A phenylalanine exposed on a helix, with arginines and alanines nearby, was the landmark of this site on a phosphate ABC transporter substrate-binding protein from Desulfobacteraceae. The binder was a 93-residue miniprotein. Every structure and binding effect described here was computed, not measured.

Target sequence: MANTTVSASDLVVIVHPDNPMTRISQKDVSDMFLGRQRTFPTGDPALVLEANRNSSIRETFFLRLNGMTLKRLNAYWARLQFSGNVQPPPEMENSQAVLAAVRRHQNAIGYIDAGILDDTVKSVLRLKE

Starting binder: QNLDDPKVMKKAVSLLARLINGFDDFYIEEDGSYAYLYVKDKDAFFELMDVFINTGPPDSWSDDERLVVSLFYFIKKIFKENPGANEIIFRVR

Predicted complex (target, then binder):
Amino acid sequence: MANTTVSASDLVVIVHPDNPMTRISQKDVSDMFLGRQRTFPTGDPALVLEANRNSSIRETFFLRLNGMTLKRLNAYWARLQFSGNVQPPPEMENSQAVLAAVRRHQNAIGYIDAGILDDTVKSVLRLKE
Amino acid sequence: QNLDDPKVMKKAVSLLARLINGFDDFYIEEDGSYAYLYVKDKDAFFELMDVFINTGPPDSWSDDERLVVSLFYFIKKIFKENPGANEIIFRVR
């Protein structure tokens, strides 16, 4: 539809502009952010950057991505850490920190509010309101 | 293992303390022969229990995981029998 409304409250998954990937599926993003997959779909190693643990952006992201609440997500990581399987991704202070880190690291992937997206990074998935 | 044995209960409580270490809403204090579990957000605690119990088939659980599951069933029963409670006391010595 040519007239789809774009909301500043949308979330975007971002990568470094030199990353050759142009799009990523919700399934691959979910697998990367839940520690099931250590690489981009291209096979390249990924540096997954998480939002602040209790932030509203993290809550919104997982609800739109795969329907998980923060309570379930936190329980999921607690269980995996107890078993010694994986560590959760490092948490960034805020969306500006995510943006700066993605600009700095060619293999980084993170998510931010669409309203702060600029041309220093590349959007590869949009999760609409 | 038998949670009636205080040595077994102490181990179970120590494992639970490790599991909940990253949560602000749950914490354990130990004082003499007793340990005290405080649960500010019971819905969040029940979610943790459900995720823990439903991860992998029981055949795949370590002994430590089995002990935590046993403690979780014990805790679930206490909260069901005492719906207003936000604190559980364990004998650990």

The binder met the target mainly through three helices. Each step mutated the running best, initially this starting design, and was compared with it. Residues below are the binder's unless assigned to the target.

## Step 1: F52->Y

F52, in the second helix, packed against target R79 and F82 and made a backbone hydrogen bond to that arginine. According to the structural model, F52->Y greatly decreased binding. No reliable pose emerged, suggesting that the added hydroxyl lacked room or a polar partner.

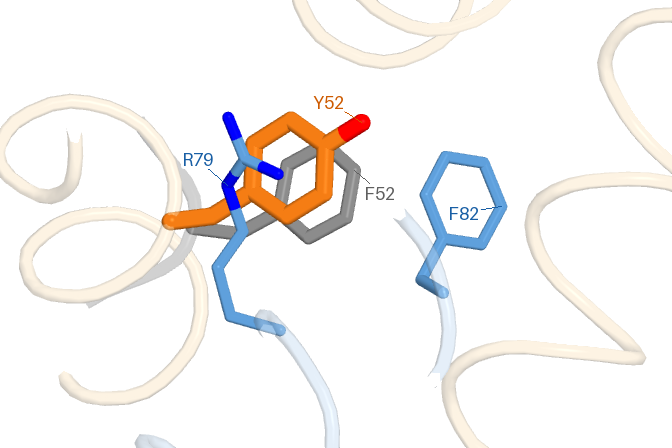
F52->Y beside target R79 and F82, with the old side chain gray, the new one orange and target residues blue. In every panel, a dashed line is a polar contact in that particular model; the description keeps to bonds found in a majority of the models.

## Step 2: Y34->L and T55->S

Y34, on a strand, had no lasting target contact, while T55, in the second helix, lay against target R79 and hydrogen-bonded to it through the backbone. With both mutations, predicted binding suffered badly. The variant could not be placed confidently; losing threonine's methyl group or disturbing the fold at Y34 might have been responsible.

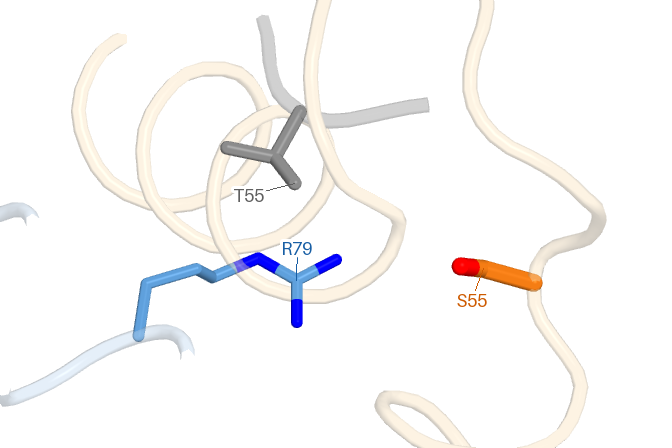
T55->S near target R79, overlaid on the earlier pose.

## Step 3: F23->Q and D41->E

Both positions lay in loops: F23 rested on target N74 and A78, and D41 formed a salt bridge with target K71. The variant's affinity was estimated to be lower than that of the running best. E41 kept the bridge, but Q23 only grazed the ring's former partners, making lost packing the likelier cause.

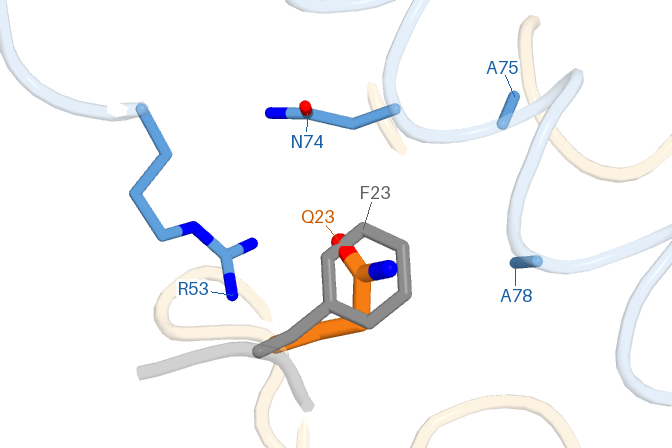
F23->Q with target R53, N74, A75 and A78.

## Step 4: E65->L

E65, in the third helix, packed against target R79 and F82, salt-bridged the former and hydrogen-bonded to target S83. When E65->L was applied, computed binding fell sharply. The pose became uncertain, probably because leucine could not pair with the arginine's positive charge.

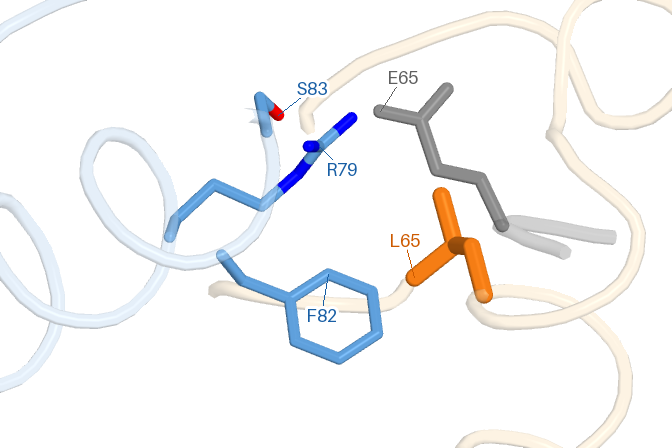
E65->L with target R79, F82 and S83.

## Step 5: F23->N and E47->S

F23 covered target N74 and A78, while E47, in the second helix, lay along target K71 and R72 and salt-bridged the latter. In the model, these mutations greatly decreased binding. No dependable pose remained, perhaps because shorter side chains gave up packing in two places at once.

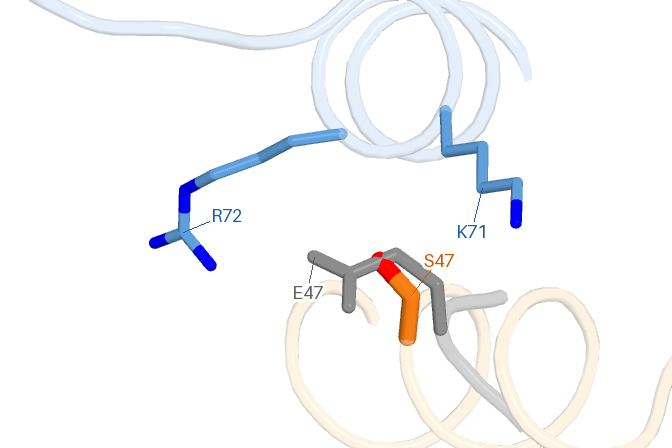
E47->S near target K71 and R72.

## Step 6: L15->M and W61->Y

L15, in the first helix, pressed on target F82, and the loop residue W61 brushed target R79. Predicted binding suffered. The replacements made much the same contacts, although E65 stopped packing on target R79. These small shifts did not clearly explain the decline.

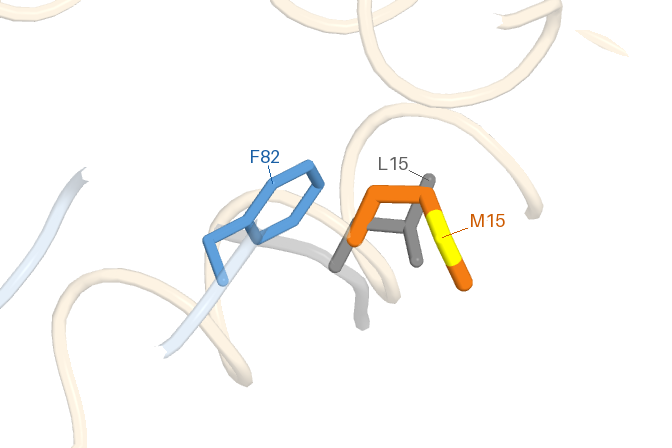
L15->M beside target F82.

## Step 7: E47->S

This step changed only E47, which had reached target K71 and R72. Affinity was estimated to be lower than that of the running best. S47 scarcely reached target R72, having lost both the salt bridge and the packing of a longer side chain. The milder decline suggested that F23->N had added to the damage in step 5.

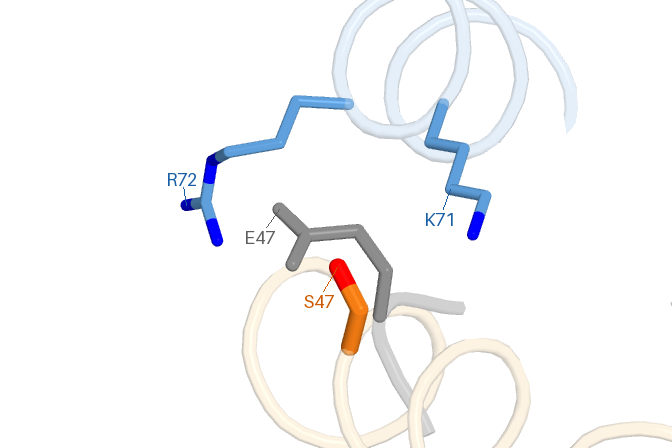
E47->S alone, with target K71 and R72.

## Step 8: G56->I

G56, in the loop just past the second helix, had no consistent contact with the target. With G56->I applied, computed binding went up, and the variant became the running best.

I56 packed against target R79 and L80. T55 gained contact with target Y76 and L80, and F23 with target A75. In exchange, A44 and E47 stopped packing on target K71, and T55 lost its backbone hydrogen bond. Isoleucine probably helped by covering nonpolar surface, including the arginine's hydrocarbon stem, that glycine could not reach.

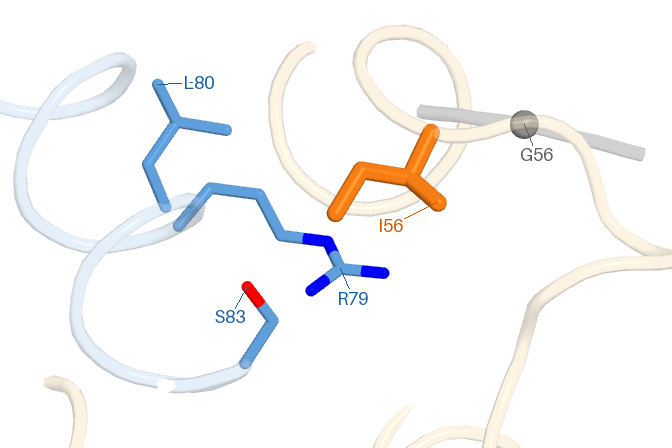
G56->I with target R79, L80 and S83.

## Step 9: D25->N and E65->K

D25, in a loop, had only glancing contact with target K71, whereas E65 salt-bridged target R79. According to the model, the pair greatly decreased binding. No convincing pose was found. Repulsion between lysine and arginine was a plausible cause, though D25->N also removed a negative charge.

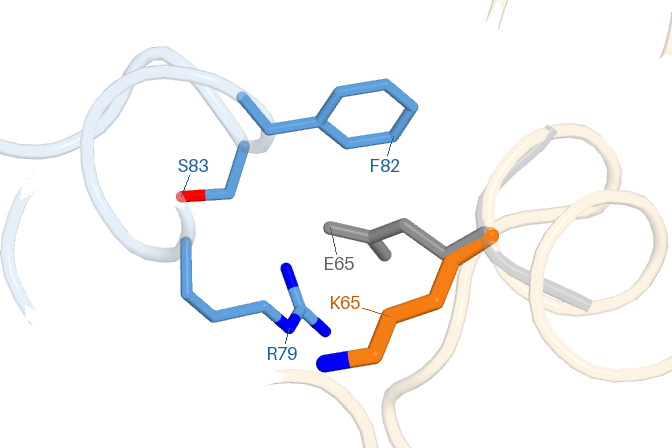
E65->K with target R79, F82 and S83, overlaid on the earlier pose.

## Step 10: F52->D

F52 still lay against target R79 and F82. With aspartate there, predicted binding suffered severely. The complex had no reliable arrangement. Despite the nearby arginine, this position apparently called for a nonpolar ring, and burying a charge would have been costly.

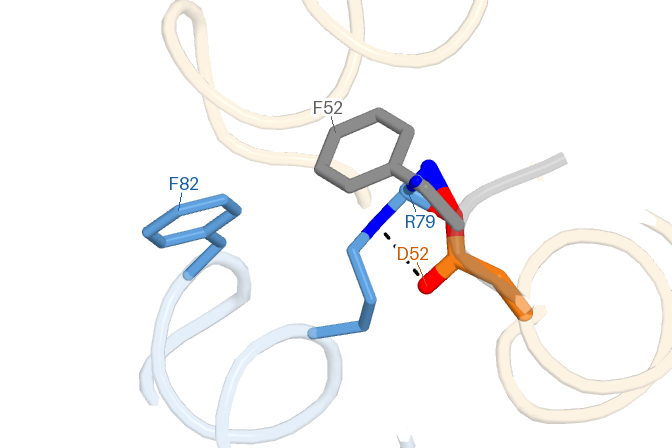
F52->D beside target R79 and F82.

## Step 11: A44->V and F52->I

In the second helix, A44 now just skimmed target K71, while F52 contacted target R79 and F82. The variant's affinity was estimated to be far below that of the running best. Its placement was uncertain. Branched isoleucine may have been a poor substitute for a flat ring, but A44->V could also have contributed.

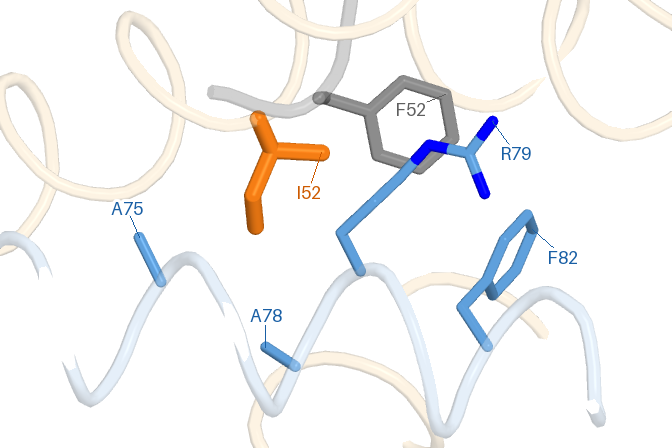
F52->I with target A75, A78, R79 and F82.

## Step 12: F52->V and E65->H

F52 and E65 both packed against target R79 and F82, with E65 also supplying a salt bridge. When both were replaced, computed binding dropped steeply. No trustworthy pose resulted, consistent with the arginine losing an aromatic neighbor and its counter-charge together.

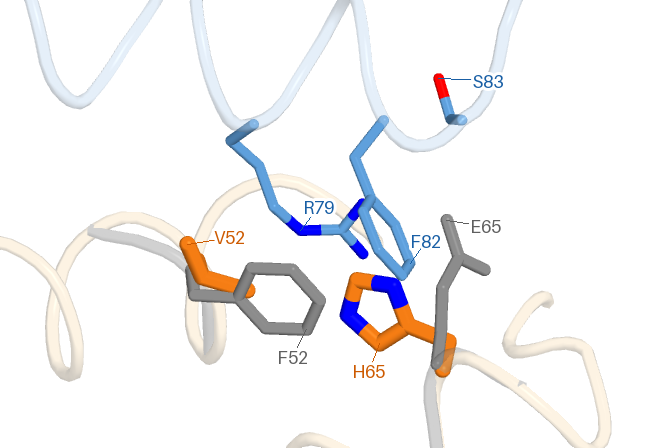
F52->V and E65->H with target R79, F82 and S83, overlaid on the earlier pose.

## Step 13: F23->I and E65->Q

F23 now spanned target N74, A75 and A78, and E65 paired with target R79. In the model, these mutations greatly decreased binding. The pose was unresolved. Glutamine kept glutamate's shape without its charge, and isoleucine offered less surface than the ring, so either could have mattered.

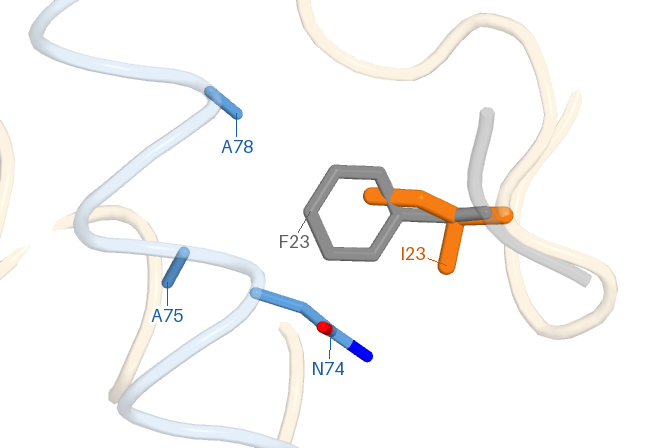
F23->I with target N74, A75 and A78, overlaid on the earlier pose.

## Step 14: E47->Y and E65->N

E47 and E65 packed against and salt-bridged target R72 and R79, respectively. Predicted binding suffered heavily. The binder found no clear placement. Neither replacement could form a salt bridge, and the loss at position 65 might alone have sufficed, judging from step 4.

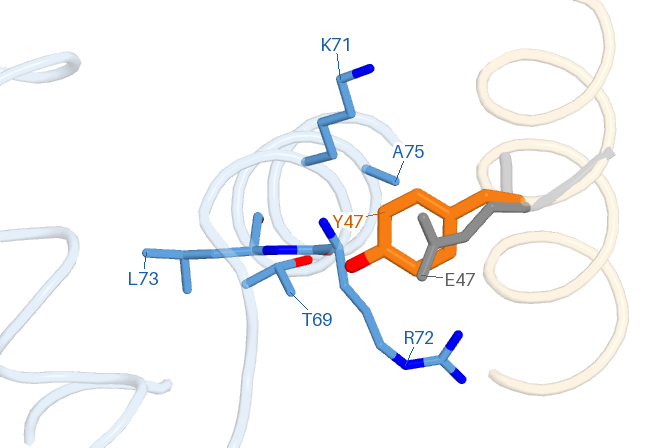
E47->Y with target T69, K71, R72, L73 and A75, overlaid on the earlier pose.

## Step 15: L15->E and E65->K

L15 and E65 both touched target F82, and E65 also paired with target R79. Affinity was estimated to be much lower than that of the running best. No firm pose emerged. A carboxylate against an aromatic ring and a lysine beside an arginine were both plausible liabilities.

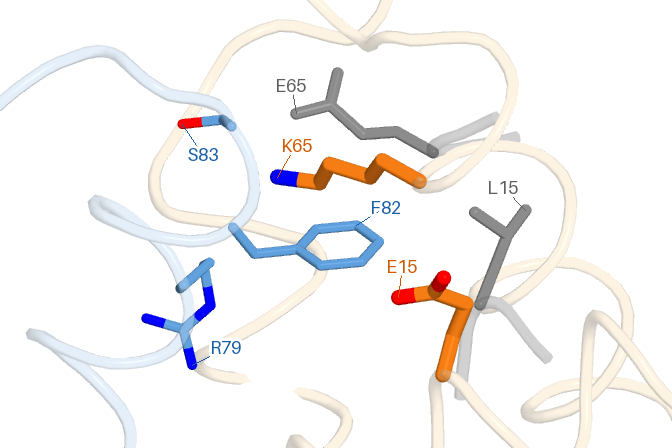
L15->E and E65->K with target R79, F82 and S83.

## Step 16: R18->M and D25->A

R18, in the first helix, leaned on target F82, and D25 lightly touched target K71. With both mutations applied, computed binding stayed about flat, and the running best was retained. Neither new residue held a target contact, suggesting that the originals had been peripheral.

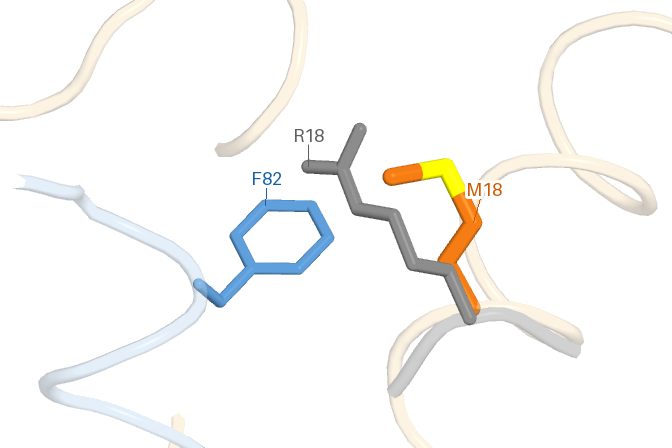
R18->M near target F82.

## Step 17: E47->Q and E65->D

E47 salt-bridged and packed on target R72, while E65 did the same with target R79 and also touched target F82. According to the structural model, the pair increased binding, and both mutations were kept.

Q47 still packed on target R72, whose salt bridge in this design came from D50. D65 retained the bridge to target R79 without glutamate's packing. A shorter acid may have fitted better, but neither mutation was tested alone, so neither could take the credit.

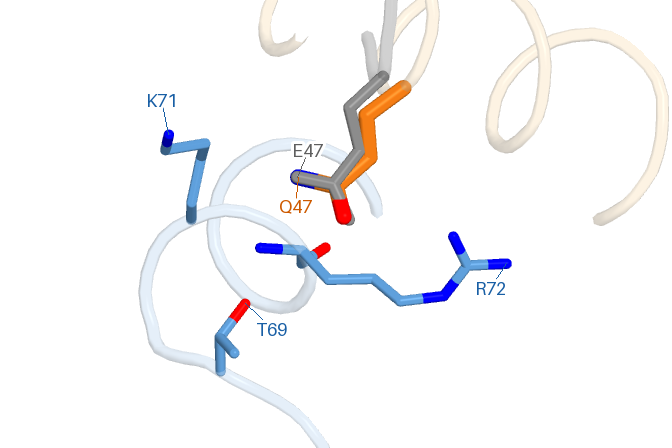
E47->Q with target T69, K71 and R72.

## What the target wanted

The overall best design carried E47->Q, G56->I and E65->D. It had a confidently modelled interface and was predicted to bind far better than the starting design.

Final binder: QNLDDPKVMKKAVSLLARLINGFDDFYIEEDGSYAYLYVKDKDAFFQLMDVFINTIPPDSWSDDDRLVVSLFYFIKKIFKENPGANEIIFRVR

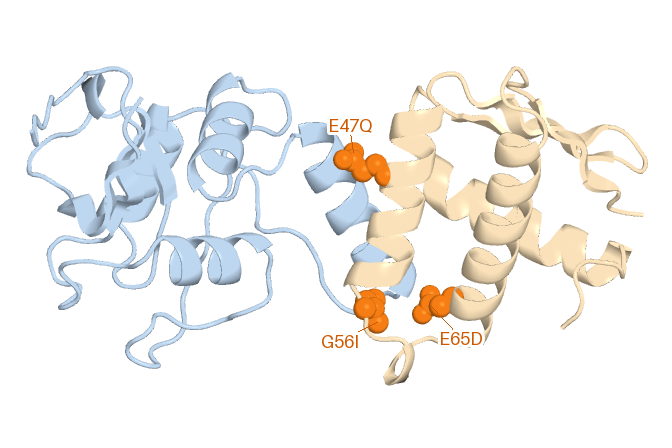
The final complex, with the target pale blue, the binder pale orange and side chains that differ from the start as orange spheres.

The predictions favored a nonpolar core around target A75, A78 and F82, supplied by L15, L19, F23, L48, V51, F52 and V68. Phenylalanine was preferred at position 52, where even tyrosine fared badly, and probably at 23, although that ring was only changed in pairs. Isoleucine at 56, alongside T55, extended the packing to target L80.

Around this core, they favored acids facing the target's positive charges. The clearest need was at position 65, opposite target R79, where aspartate or glutamate served and every variant lacking an acid did far worse. D41 and D50 paired with target K71 and R72, while position 47 appeared to need reach more than charge. R18 and D25 seemed dispensable. The changes to avoid, on these predictions, were replacing F52, neutralizing or reversing the charge at 65, shortening 47 to serine, and probably putting polar residues at 15 or 23.